Substitutions in an antibody Fv against a Rotaria DUF4476 domain-containing protein

The starting design is an antibody Fv modelled against a DUF4476 domain-containing protein from Rotaria, of which the sequence here may be a single domain. All structures and binding effects below are computed predictions, not experimental results.

Target sequence: MNSSMFDYLVRTVKKNNCPIYQMETIQVAIGAAGQVSGSQVAQLLKSVSTDDDKLELAKMAYGYAVDPASYATIVGETFSSSYTKAVLNAYIQRHW

Starting design: VH: EVQLVQSGAEVKKPGESLKISCKGSGYDFTRYYIGWVRQMPGKGLEWMGIIFPGESNTRYSPSFQGQVTISADKSISTAYLQWSSLKASDTAMYYCARFDRVKRPFDFWGQGTLVTVSS VL: DIQMTQSPSSLSASVGDRVTITCRASQSIDNELNWYQQKPGKAPKLLIYAASKLQSGVPSRFSGSGSGTDFTLTISSLQPEDFATYYCQQTYDTPYTFGQGTKVEVK

Co-folded model of the target and the binder:
Amino acid sequence: MNSSMFDYLVRTVKKNNCPIYQMETIQVAIGAAGQVSGSQVAQLLKSVSTDDDKLELAKMAYGYAVDPASYATIVGETFSSSYTKAVLNAYIQRHW
Amino acid sequence: EVQLVQSGAEVKKPGESLKISCKGSGYDFTRYYIGWVRQMPGKGLEWMGIIFPGESNTRYSPSFQGQVTISADKSISTAYLQWSSLKASDTAMYYCARFDRVKRPFDFWGQGTLVTVSS
Amino acid sequence: DIQMTQSPSSLSASVGDRVTITCRASQSIDNELNWYQQKPGKAPKLLIYAASKLQSGVPSRFSGSGSGTDFTLTISSLQPEDFATYYCQQTYDTPYTFGQGTKVEVK
């Protein structure tokens, strides 16, 4: 995702803490950009409150990741729970 | 338009090396996986392995691990399938195909490269 | 490895017939199943992805259904150009195995 689109997205998601709005806005923006980095995903997930919602977004965004080899490590740092990190790791091992 | 163009047919003897190519055009080559699929004469499709050219990382089918090498040169948008020592049983059609990482199918296929290995 | 079993191995049908091909996975693959068509001397062509989603440019007479272990490709009204071999493929876990194929012959 280019830096100006990314900066706008981060500000937009920070302004509204509605989970449904955040989830839809992030998913639509990633899909429209067509690519994203693990660090961009991690930054977006900092505005998302629950590990369940973070995980859903992390799984969705993985197919767009330009850095799939490091993605799980970078994005996994945003989870509160080691269980959620393990679930993401397992998902990525399957969805290679 | 998305295209995968493979190198031409090969006739080889057992023990010879071979490297066949698959050139992608009309899309960002570094954003998609390239997979290789074998089809033996009169048989079905076999998944051999996959590469992400953006990071040069690969995954092989256990049946093909150690039997072939999958590689890519992203500077020329080309993936490769390589044997160090061909066997007669390697006689087959070999397809490359682009893997869509979001939708998760092989959405575009090369025309195939026929490899014939006979003494 | 996840084994994919197609049935039937072959079938004969007439133009206008409803054709059904099944694919069974050896374990649950959720909806991570694709269908391909291959005509003699040609590369495979994607028809259906994610079990039920129609690829762009594919005629609407093709449809897919199922989840878990049992999947179906349906051709609602067979056309002369639908003579081909059909393959399912799972992409749930590597190796991304194909079924053995189903040959559809025009009667």
């Amino acid at each position: 995702m280019n830096s100006s689109m990314f900066d706008y997205l981060v500000r937009t998601v920070k302004k509204n803490n509605c989970p449904i709005y955040q989830m839809e806005t992030i998913q639509v923006a990633i899909g429209a950009a067509g690519q994203v980095s693990g660090s961009q995903v991690a930054q977006l997930l900092k505005s998302v409150s629950t590990d369940d919602d973070k995980l859903e977004l992390a799984k969705m965004a993985y197919g767009y990741a330009v850095d799939p080899a490091s993605y799980a490590t970078i994005v996994g740092e945003t989870f509160s729970s080691s269980y959620t990190k393990a679930v993401l790791n397992a998902y990525i091992q399957r969805h290679w | 338009e998305v295209q995968l163009v493979q190198s031409g047919a090969e006739v080889k003897k057992p023990g010879e090396s071979l490297k066949i190519s698959c050139k992608g055009s009309g899309y960002d080559f570094t954003r998609y996986y390239i997979g290789w699929v074998r089809q033996m004469p009169g048989k079905g499709l076999e998944w051999m392995g996959i590469i992400f050219p953006g990071e040069s990382n690969t995954r092989y089918s256990p049946s093909f691990q150690g039997q072939v090498t999958i590689s890519a040169d992203k500077s020329i948008s080309t993936a490769y399938l390589q044997w160090s020592s061909l066997k007669a049983s390697d006689t087959a059609m070999y397809y490359c195909a682009r893997f869509d990482r979001v939708k998760r199918p092989f959405d575009f296929w090369g025309q195939g490269t026929l490899v014939t290995v006979s003494s | 490895d996840i084994q994919m079993t197609q049935s039937p191995s072959s079938l004969s049908a007439s133009v206008g017939d409803r054709v059904t091909i099944t694919c069974r996975a050896s374990q649950s693959i959720d909806n991570e199943l694709n269908w391909y068509q291959q005509k003699p001397g040609k590369a495979p062509k994607l028809l259906i992805y994610a079990a039920s989603k129609l690829q762009s440019g594919v005629p609407s007479r093709f449809s897919g259904s199922g989840s878990g272990t049992d999947f179906t490709l349906t051709i609602s009204s067979l056309q002369p150009e639908d003579f081909a071999t059909y393959y399912c493929q799972q992409t749930y876990d590597t190796p991304y195995t194909f079924g053995q194929g189903t040959k559809v012959e025009v009667k």

HC and LC mark the binder's heavy and light chains, each numbered sequentially rather than by an antibody scheme.

The Fv sits across two stretches of the target. On the first, HC R101 in CDR-H3 hydrogen-bonds to the backbone of target Y62, G63 and A65, while HC V102 rests against target G63 and Y64. From CDR-H2, HC F52 covers target P68 and HC E55 lies along target D67 to A69.

The second stretch is the end of the target chain. HC Y33, I50, N57 and R59 surround target W96, and LC Y96 bonds to its backbone. HC R104 and LC E32 hold target H95, and LC Y92 leans on target R94. Off to one side, HC R31 reaches target G34 and Q35. Each design below is compared with its parent, the best design up to that point.

Design 1. HC E55Q/R101M/R104E with LC Y96W ranks far lower than the parent. The complex cannot be placed reliably, so only the old contacts offer clues. Methionine cannot donate the hydrogen bonds that HC R101 gives the target backbone, and glutamate at HC 104 reverses the charge beside target H95. Either could be costly, though the four substitutions cannot be separated.

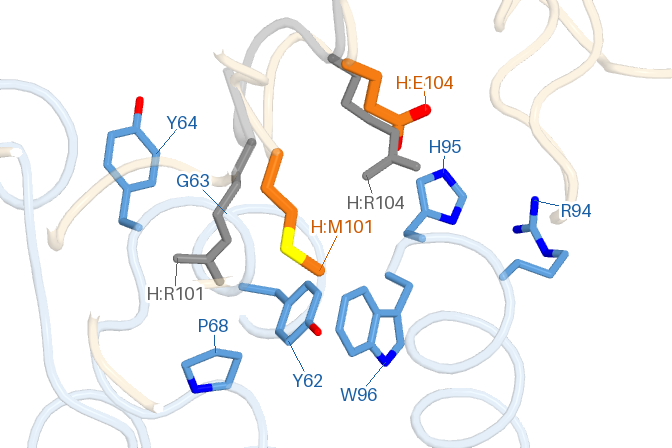
HC R101M/R104E overlaid on the parent's pose near target Y62, G63 and H95, with old side chains gray, new ones orange and target residues blue. Only one of the repeated predictions is pictured each time, with dashes for its possible hydrogen bonds; only those that persist from model to model count as bonds in the text.

Design 2. With HC R59D/R101D, predicted binding is sharply reduced, and no dependable pose emerges. In the parent, HC R59 lies against target W96 and HC R101 reaches the backbone around target G63. Aspartate is much shorter and negatively charged, so it probably neither covers the tryptophan nor satisfies backbone carbonyls, which need a hydrogen-bond donor.

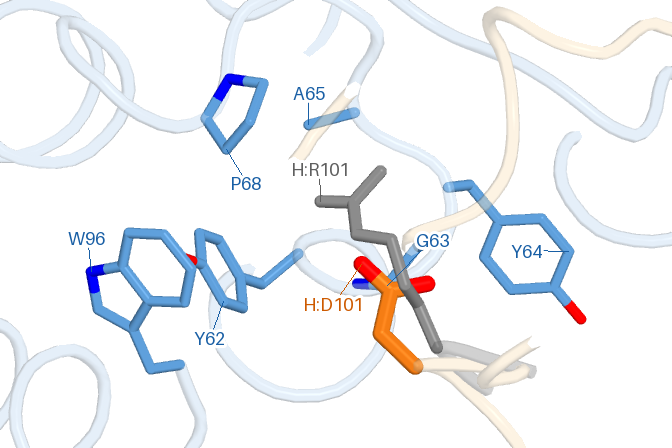
HC R101D overlaid on the parent's pose, with target Y62, G63, A65 and P68.

Design 3. HC F52W/R104N with LC E32D/Y92F has a strongly negative predicted effect, leaving the binding position uncertain. Several of these swaps look conservative, but both partners of target H95 become shorter, and a larger ring must fit over target P68. The LC 92 ring beside target R94 loses only its hydroxyl. Lost reach and crowding are both plausible causes.

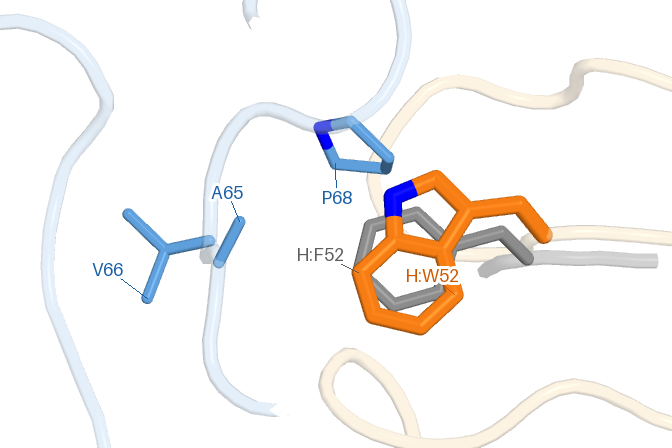
HC F52W beside target A65, V66 and P68.

Design 4. The modelled interface deteriorates with HC E55Y and LC E32S. The tyrosine still lies along target D67 to A69 but lacks the hydrogen bond to the A69 backbone, and the serine no longer holds target H95. HC R101 also loses its bond to target G63. A new bond from HC R31 to target Q35 apparently does not make up for these losses.

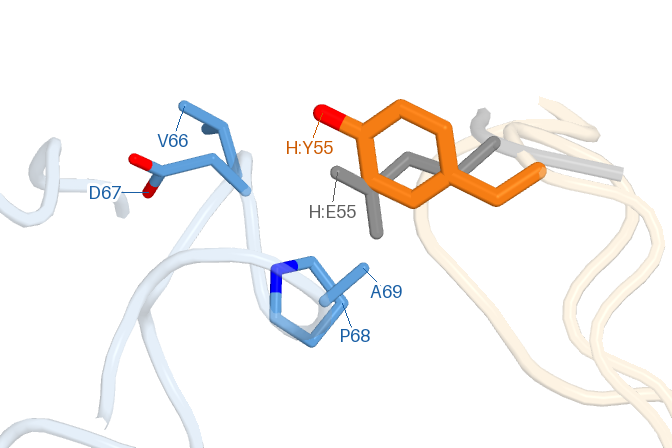
HC E55Y alongside target D67, P68 and A69.

Design 5. HC Y33W with LC Y96R leaves predicted binding essentially unchanged. The tryptophan contacts target W96 as the tyrosine does, the arginine bonds to the backbone of target H95 as well as W96, and HC R59 gains a bond to target Q93. The cost of partly burying another charge may offset the extra bonds. The starting design remains the parent.

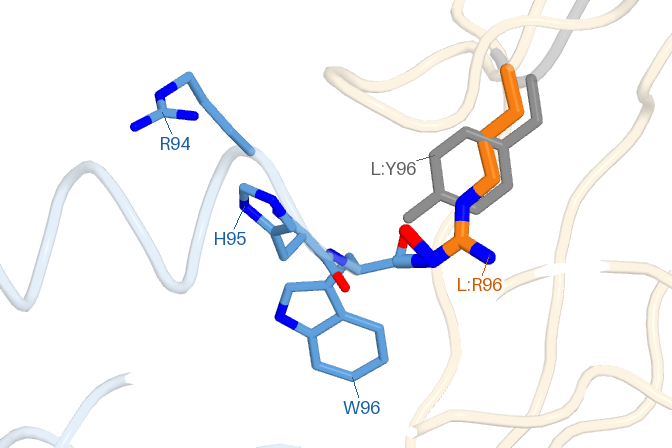
LC Y96R next to target R94, H95 and W96.

Design 6. HC D28N/R101L/R104H with LC E32F ranks much lower, with no trustworthy arrangement of the complex. HC D28 only grazes target Q35 in the parent, so the other substitutions are likelier causes. Leucine cannot reproduce the backbone bonds of HC R101, phenylalanine removes a hydrogen bond to target H95, and histidine has less reach than HC R104.

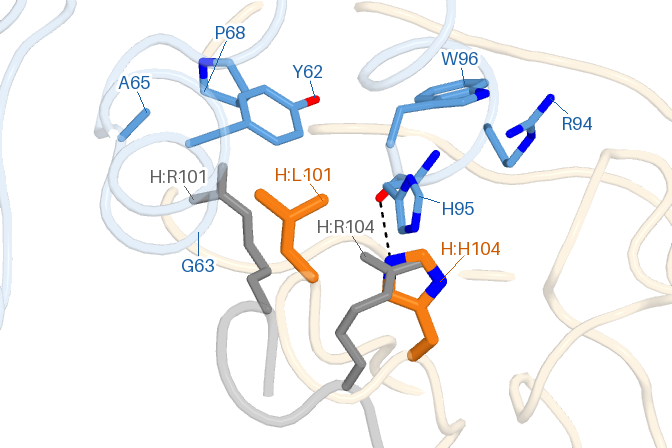
HC R101L/R104H with target Y62, G63, A65 and H95.

Design 7. For HC Y33D/S56G, the predicted effect is positive. The aspartate stays against target W96 and adds a hydrogen bond to it. HC R101 rearranges, trading its original backbone bonds for the target Y62 side chain and W96 backbone, and the LC Y92 backbone bonds to target R94. HC 56 has no stable contact before or after, though glycine may ease the turn in CDR-H2. Either substitution could be responsible, and both go into the new parent.

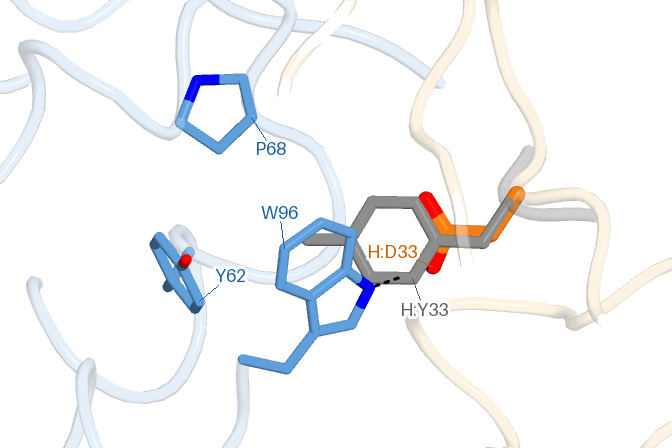
HC Y33D with target Y62, P68 and W96.

Design 8. HC R104N with LC E32T greatly reduces predicted binding, and the Fv finds no well-defined position. Both original residues bond to target H95, the arginine through the target's backbone. Their replacements are polar but shorter, which suggests that polarity is of little use here without the length to reach the histidine.

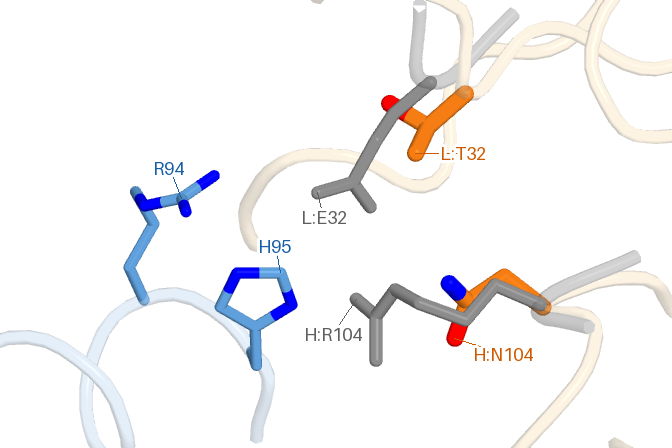
HC R104N and LC E32T near target R94 and H95.

Design 9. The modelled interface deteriorates severely with HC F52E/R101M, to the point that the new contacts cannot be read. Both parent residues touch target P68, and the arginine also bonds to target Y62 and W96. Aromatic rings stack well on proline, so placing a carboxylate there while removing the arginine's donors probably undermines the whole patch.

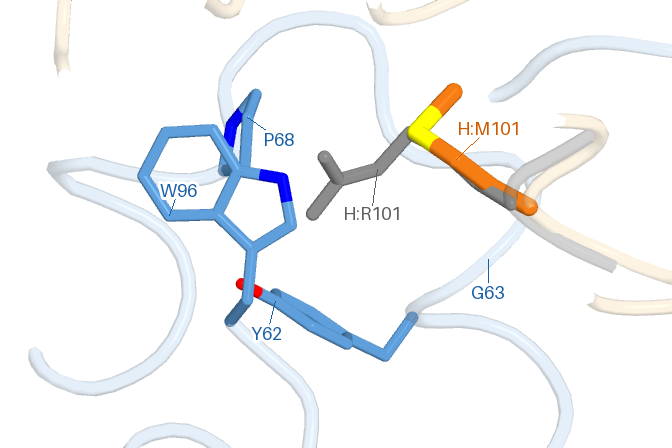
HC R101M overlaid on the parent's pose, with target Y62, G63, P68 and W96.

Design 10. HC N57L/V102Q ranks far below the parent. The leucine keeps contact with target W96 and adds A69, while the glutamine keeps target Y64 but leaves G63. Elsewhere, HC R101 loses its contact with target P68 and its bond to target W96, and HC R31 loses its bond to target G34. A longer, polar residue at HC 102 may unseat CDR-H3, although the leucine could contribute too.

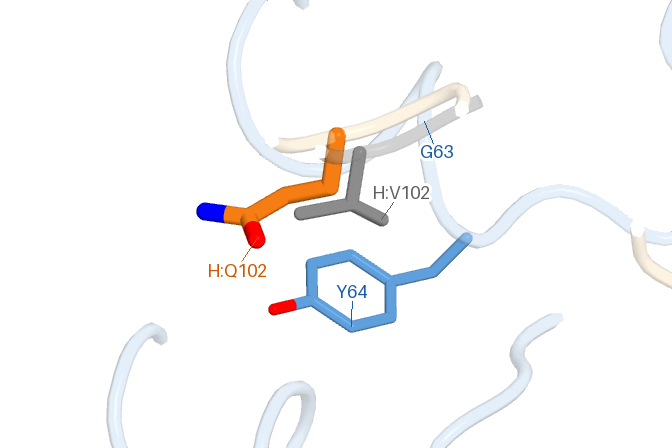
HC V102Q beside target G63 and Y64.

Design 11. With HC D33Y/E55Q and LC Y92S/Y96W, predicted binding is improved. LC W96 keeps the bond to the target H95 backbone and adds packing against target W96, which the restored HC Y33 also touches. HC Q55 retains the target A69 backbone bond without putting a negative charge beside target D67. LC S92 largely lets go of target R94. HC R101 returns to the backbone of target Y62 and A65, and HC R104 gains a bond to that of target W96. Fuller packing and less repulsion are plausible explanations, and all four substitutions carry forward.

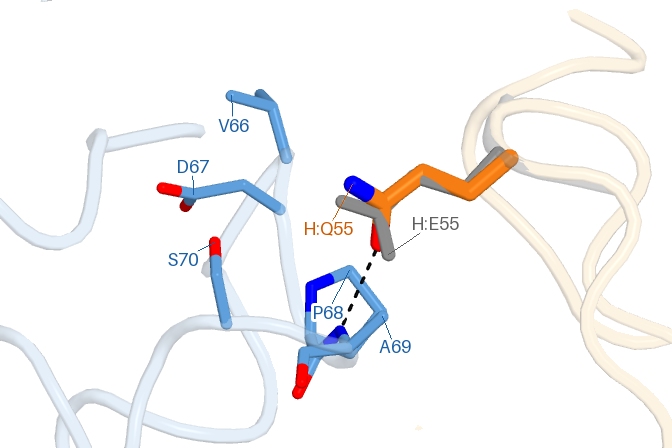
HC E55Q along target D67, P68, A69 and S70.

Design 12. The predicted effect of HC R101Y/R104T is strongly negative, and the pose is unresolved. In the parent, these arginines tie CDR-H3 to the target backbone at Y62 and A65 and at H95 and W96. A rigid tyrosine and a short threonine are unlikely to match a flexible side chain tipped with several donors.

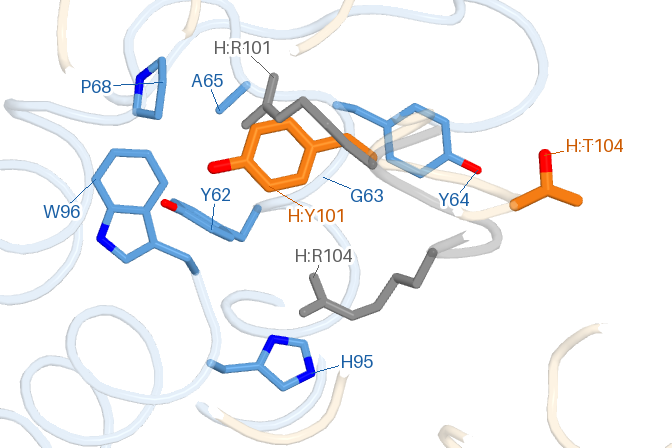
HC R101Y/R104T overlaid on the parent's pose, with target Y62, A65, H95 and W96.

Design 13. HC G54Y/Q55E ranks much lower. The tyrosine only brushes target V66, where the glycine has no lasting contact. The glutamate keeps the target A69 bond, but LC W96 loses its bond to target H95. These small changes do not explain so large a drop. Since earlier parents carry HC E55, strain from replacing the loop glycine is a reasonable suspect, perhaps alongside the restored charge.

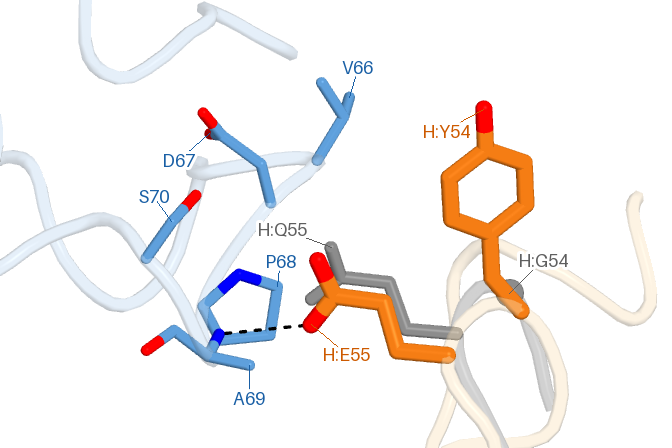
HC G54Y/Q55E near target V66, D67, P68 and A69.

Design 14. Predicted binding is reduced by HC Y33L/N57T. Both new residues still touch target W96, but the threonine gives up the asparagine's contact with target A69, and LC W96 loses its bond to the target H95 backbone. The pocket may fit less closely. Design 7 ranks higher than its own parent with aspartate at HC 33, so a ring there is not a strict requirement.

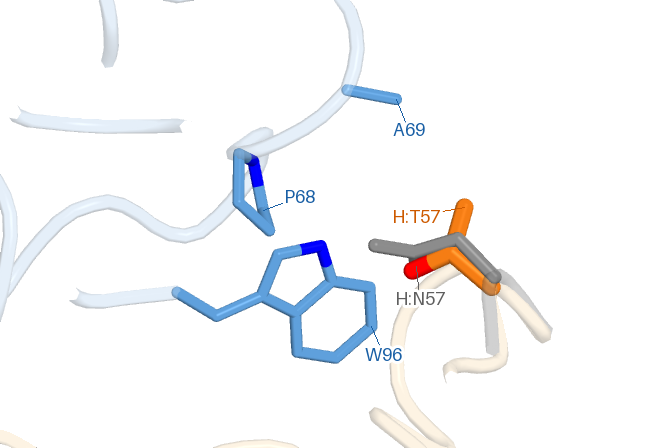
HC N57T with target P68, A69 and W96.

Design 15. With HC I50F/V102F, the modelled interface deteriorates badly, and no credible placement remains. In the parent, HC I50 sits against target W96 and HC V102 against target G63 and Y64. Phenylalanine keeps both positions hydrophobic but adds considerable bulk, so one or both sites probably lack the room.

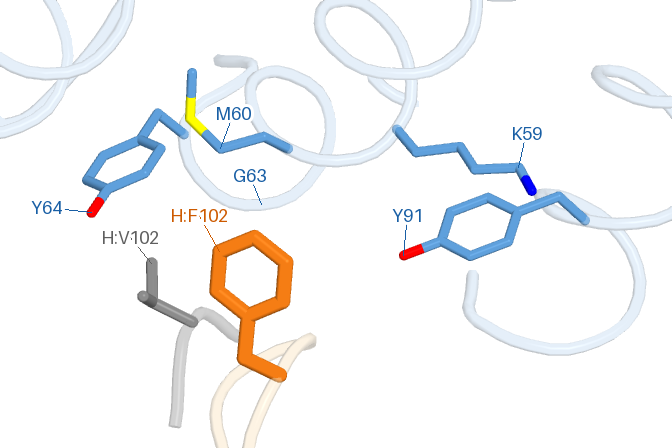
HC V102F among target M60, G63, Y64 and Y91.

Design 16. HC R59K with LC T91V ranks higher and becomes the parent. The lysine preserves the contact with target W96 and the bond to the target Q93 backbone, but drops the bond to that residue's side chain. The valine, like the threonine, only skims target H95, and HC V102 loses contact with target G63. The contacts offer no clear reason for the gain, and neither substitution can be credited alone.

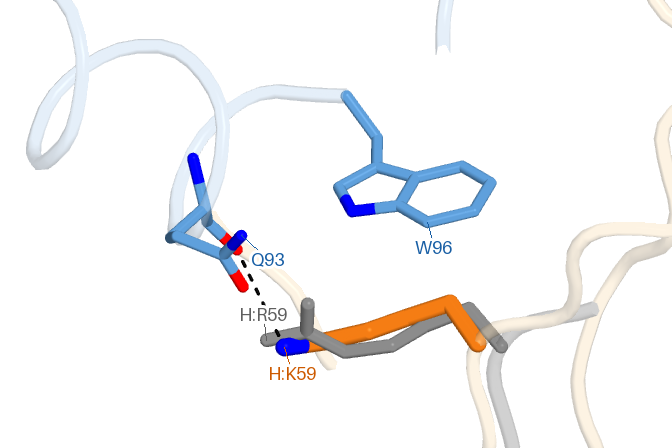
HC R59K next to target Q93 and W96.

Design 17. HC R104L with LC D93T has a large negative predicted effect, so the parent stands. The leucine loses the arginine's hydrogen bonds to target H95 and W96, and the threonine hardly reaches target R94, which the aspartate lies against. Bonds from HC K59 to target Q93 and from LC T94 to target R94 also go, as does the HC R101 contact with target P68. Although LC S92 gains a bond to target R94, the hold on the chain end appears to loosen.

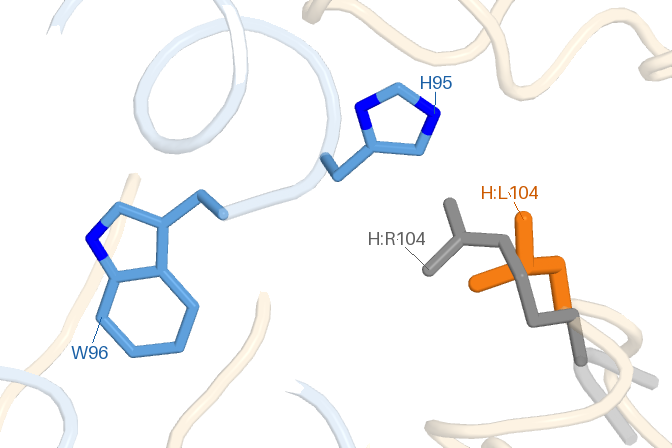
HC R104L beside target H95 and W96.

The best design overall is design 16, which ranks far higher than the start and has a confidently predicted interface. It carries HC E55Q/S56G/R59K and LC T91V/Y92S/Y96W.

Final design: VH: EVQLVQSGAEVKKPGESLKISCKGSGYDFTRYYIGWVRQMPGKGLEWMGIIFPGQGNTKYSPSFQGQVTISADKSISTAYLQWSSLKASDTAMYYCARFDRVKRPFDFWGQGTLVTVSS VL: DIQMTQSPSSLSASVGDRVTITCRASQSIDNELNWYQQKPGKAPKLLIYAASKLQSGVPSRFSGSGSGTDFTLTISSLQPEDFATYYCQQVSDTPWTFGQGTKVEVK

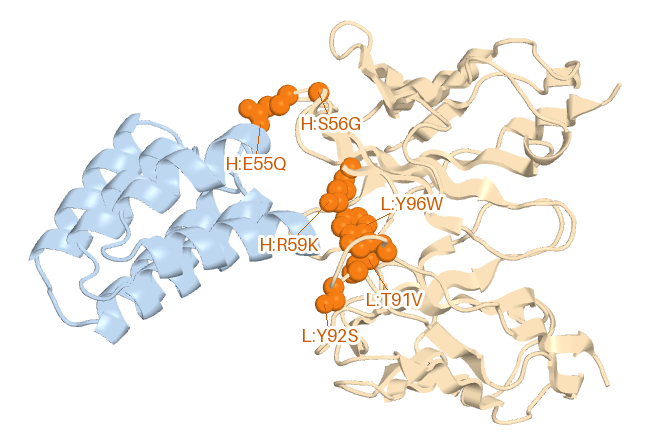
The whole final complex, with the target pale blue, the binder pale orange and side chains that differ from the start as orange spheres.

So what does this target want? Every design changes several positions, so preferences for individual residues are inferences. Most consistently, the predictions favor long hydrogen-bond donors aimed at exposed target backbone: HC R101 at target Y62 and A65, and HC R104 at target H95 and W96. Every design that replaces either arginine ranks far lower. They also favor keeping LC E32, an acceptor long enough to reach target H95.

Around target W96, the favored pocket combines the rings of HC Y33 and LC W96 with HC I50, N57 and K59, while LC D93 and T94 hold neighbouring target R94. On the other stretch, the predictions favor aromatic HC F52 on target P68, compact HC V102 on target Y64, and a residue at HC 55 that bonds to the target A69 backbone, glutamine in the best design. HC R31 adds backbone bonds to target G34 and Y64.

The predictions argue against shortening the partners of target H95, putting acids in place of the CDR-H3 arginines, and adding bulk at HC 50, 54 or 102. The predicted gains come from adjusting the surrounding residues while those arginines stay in place.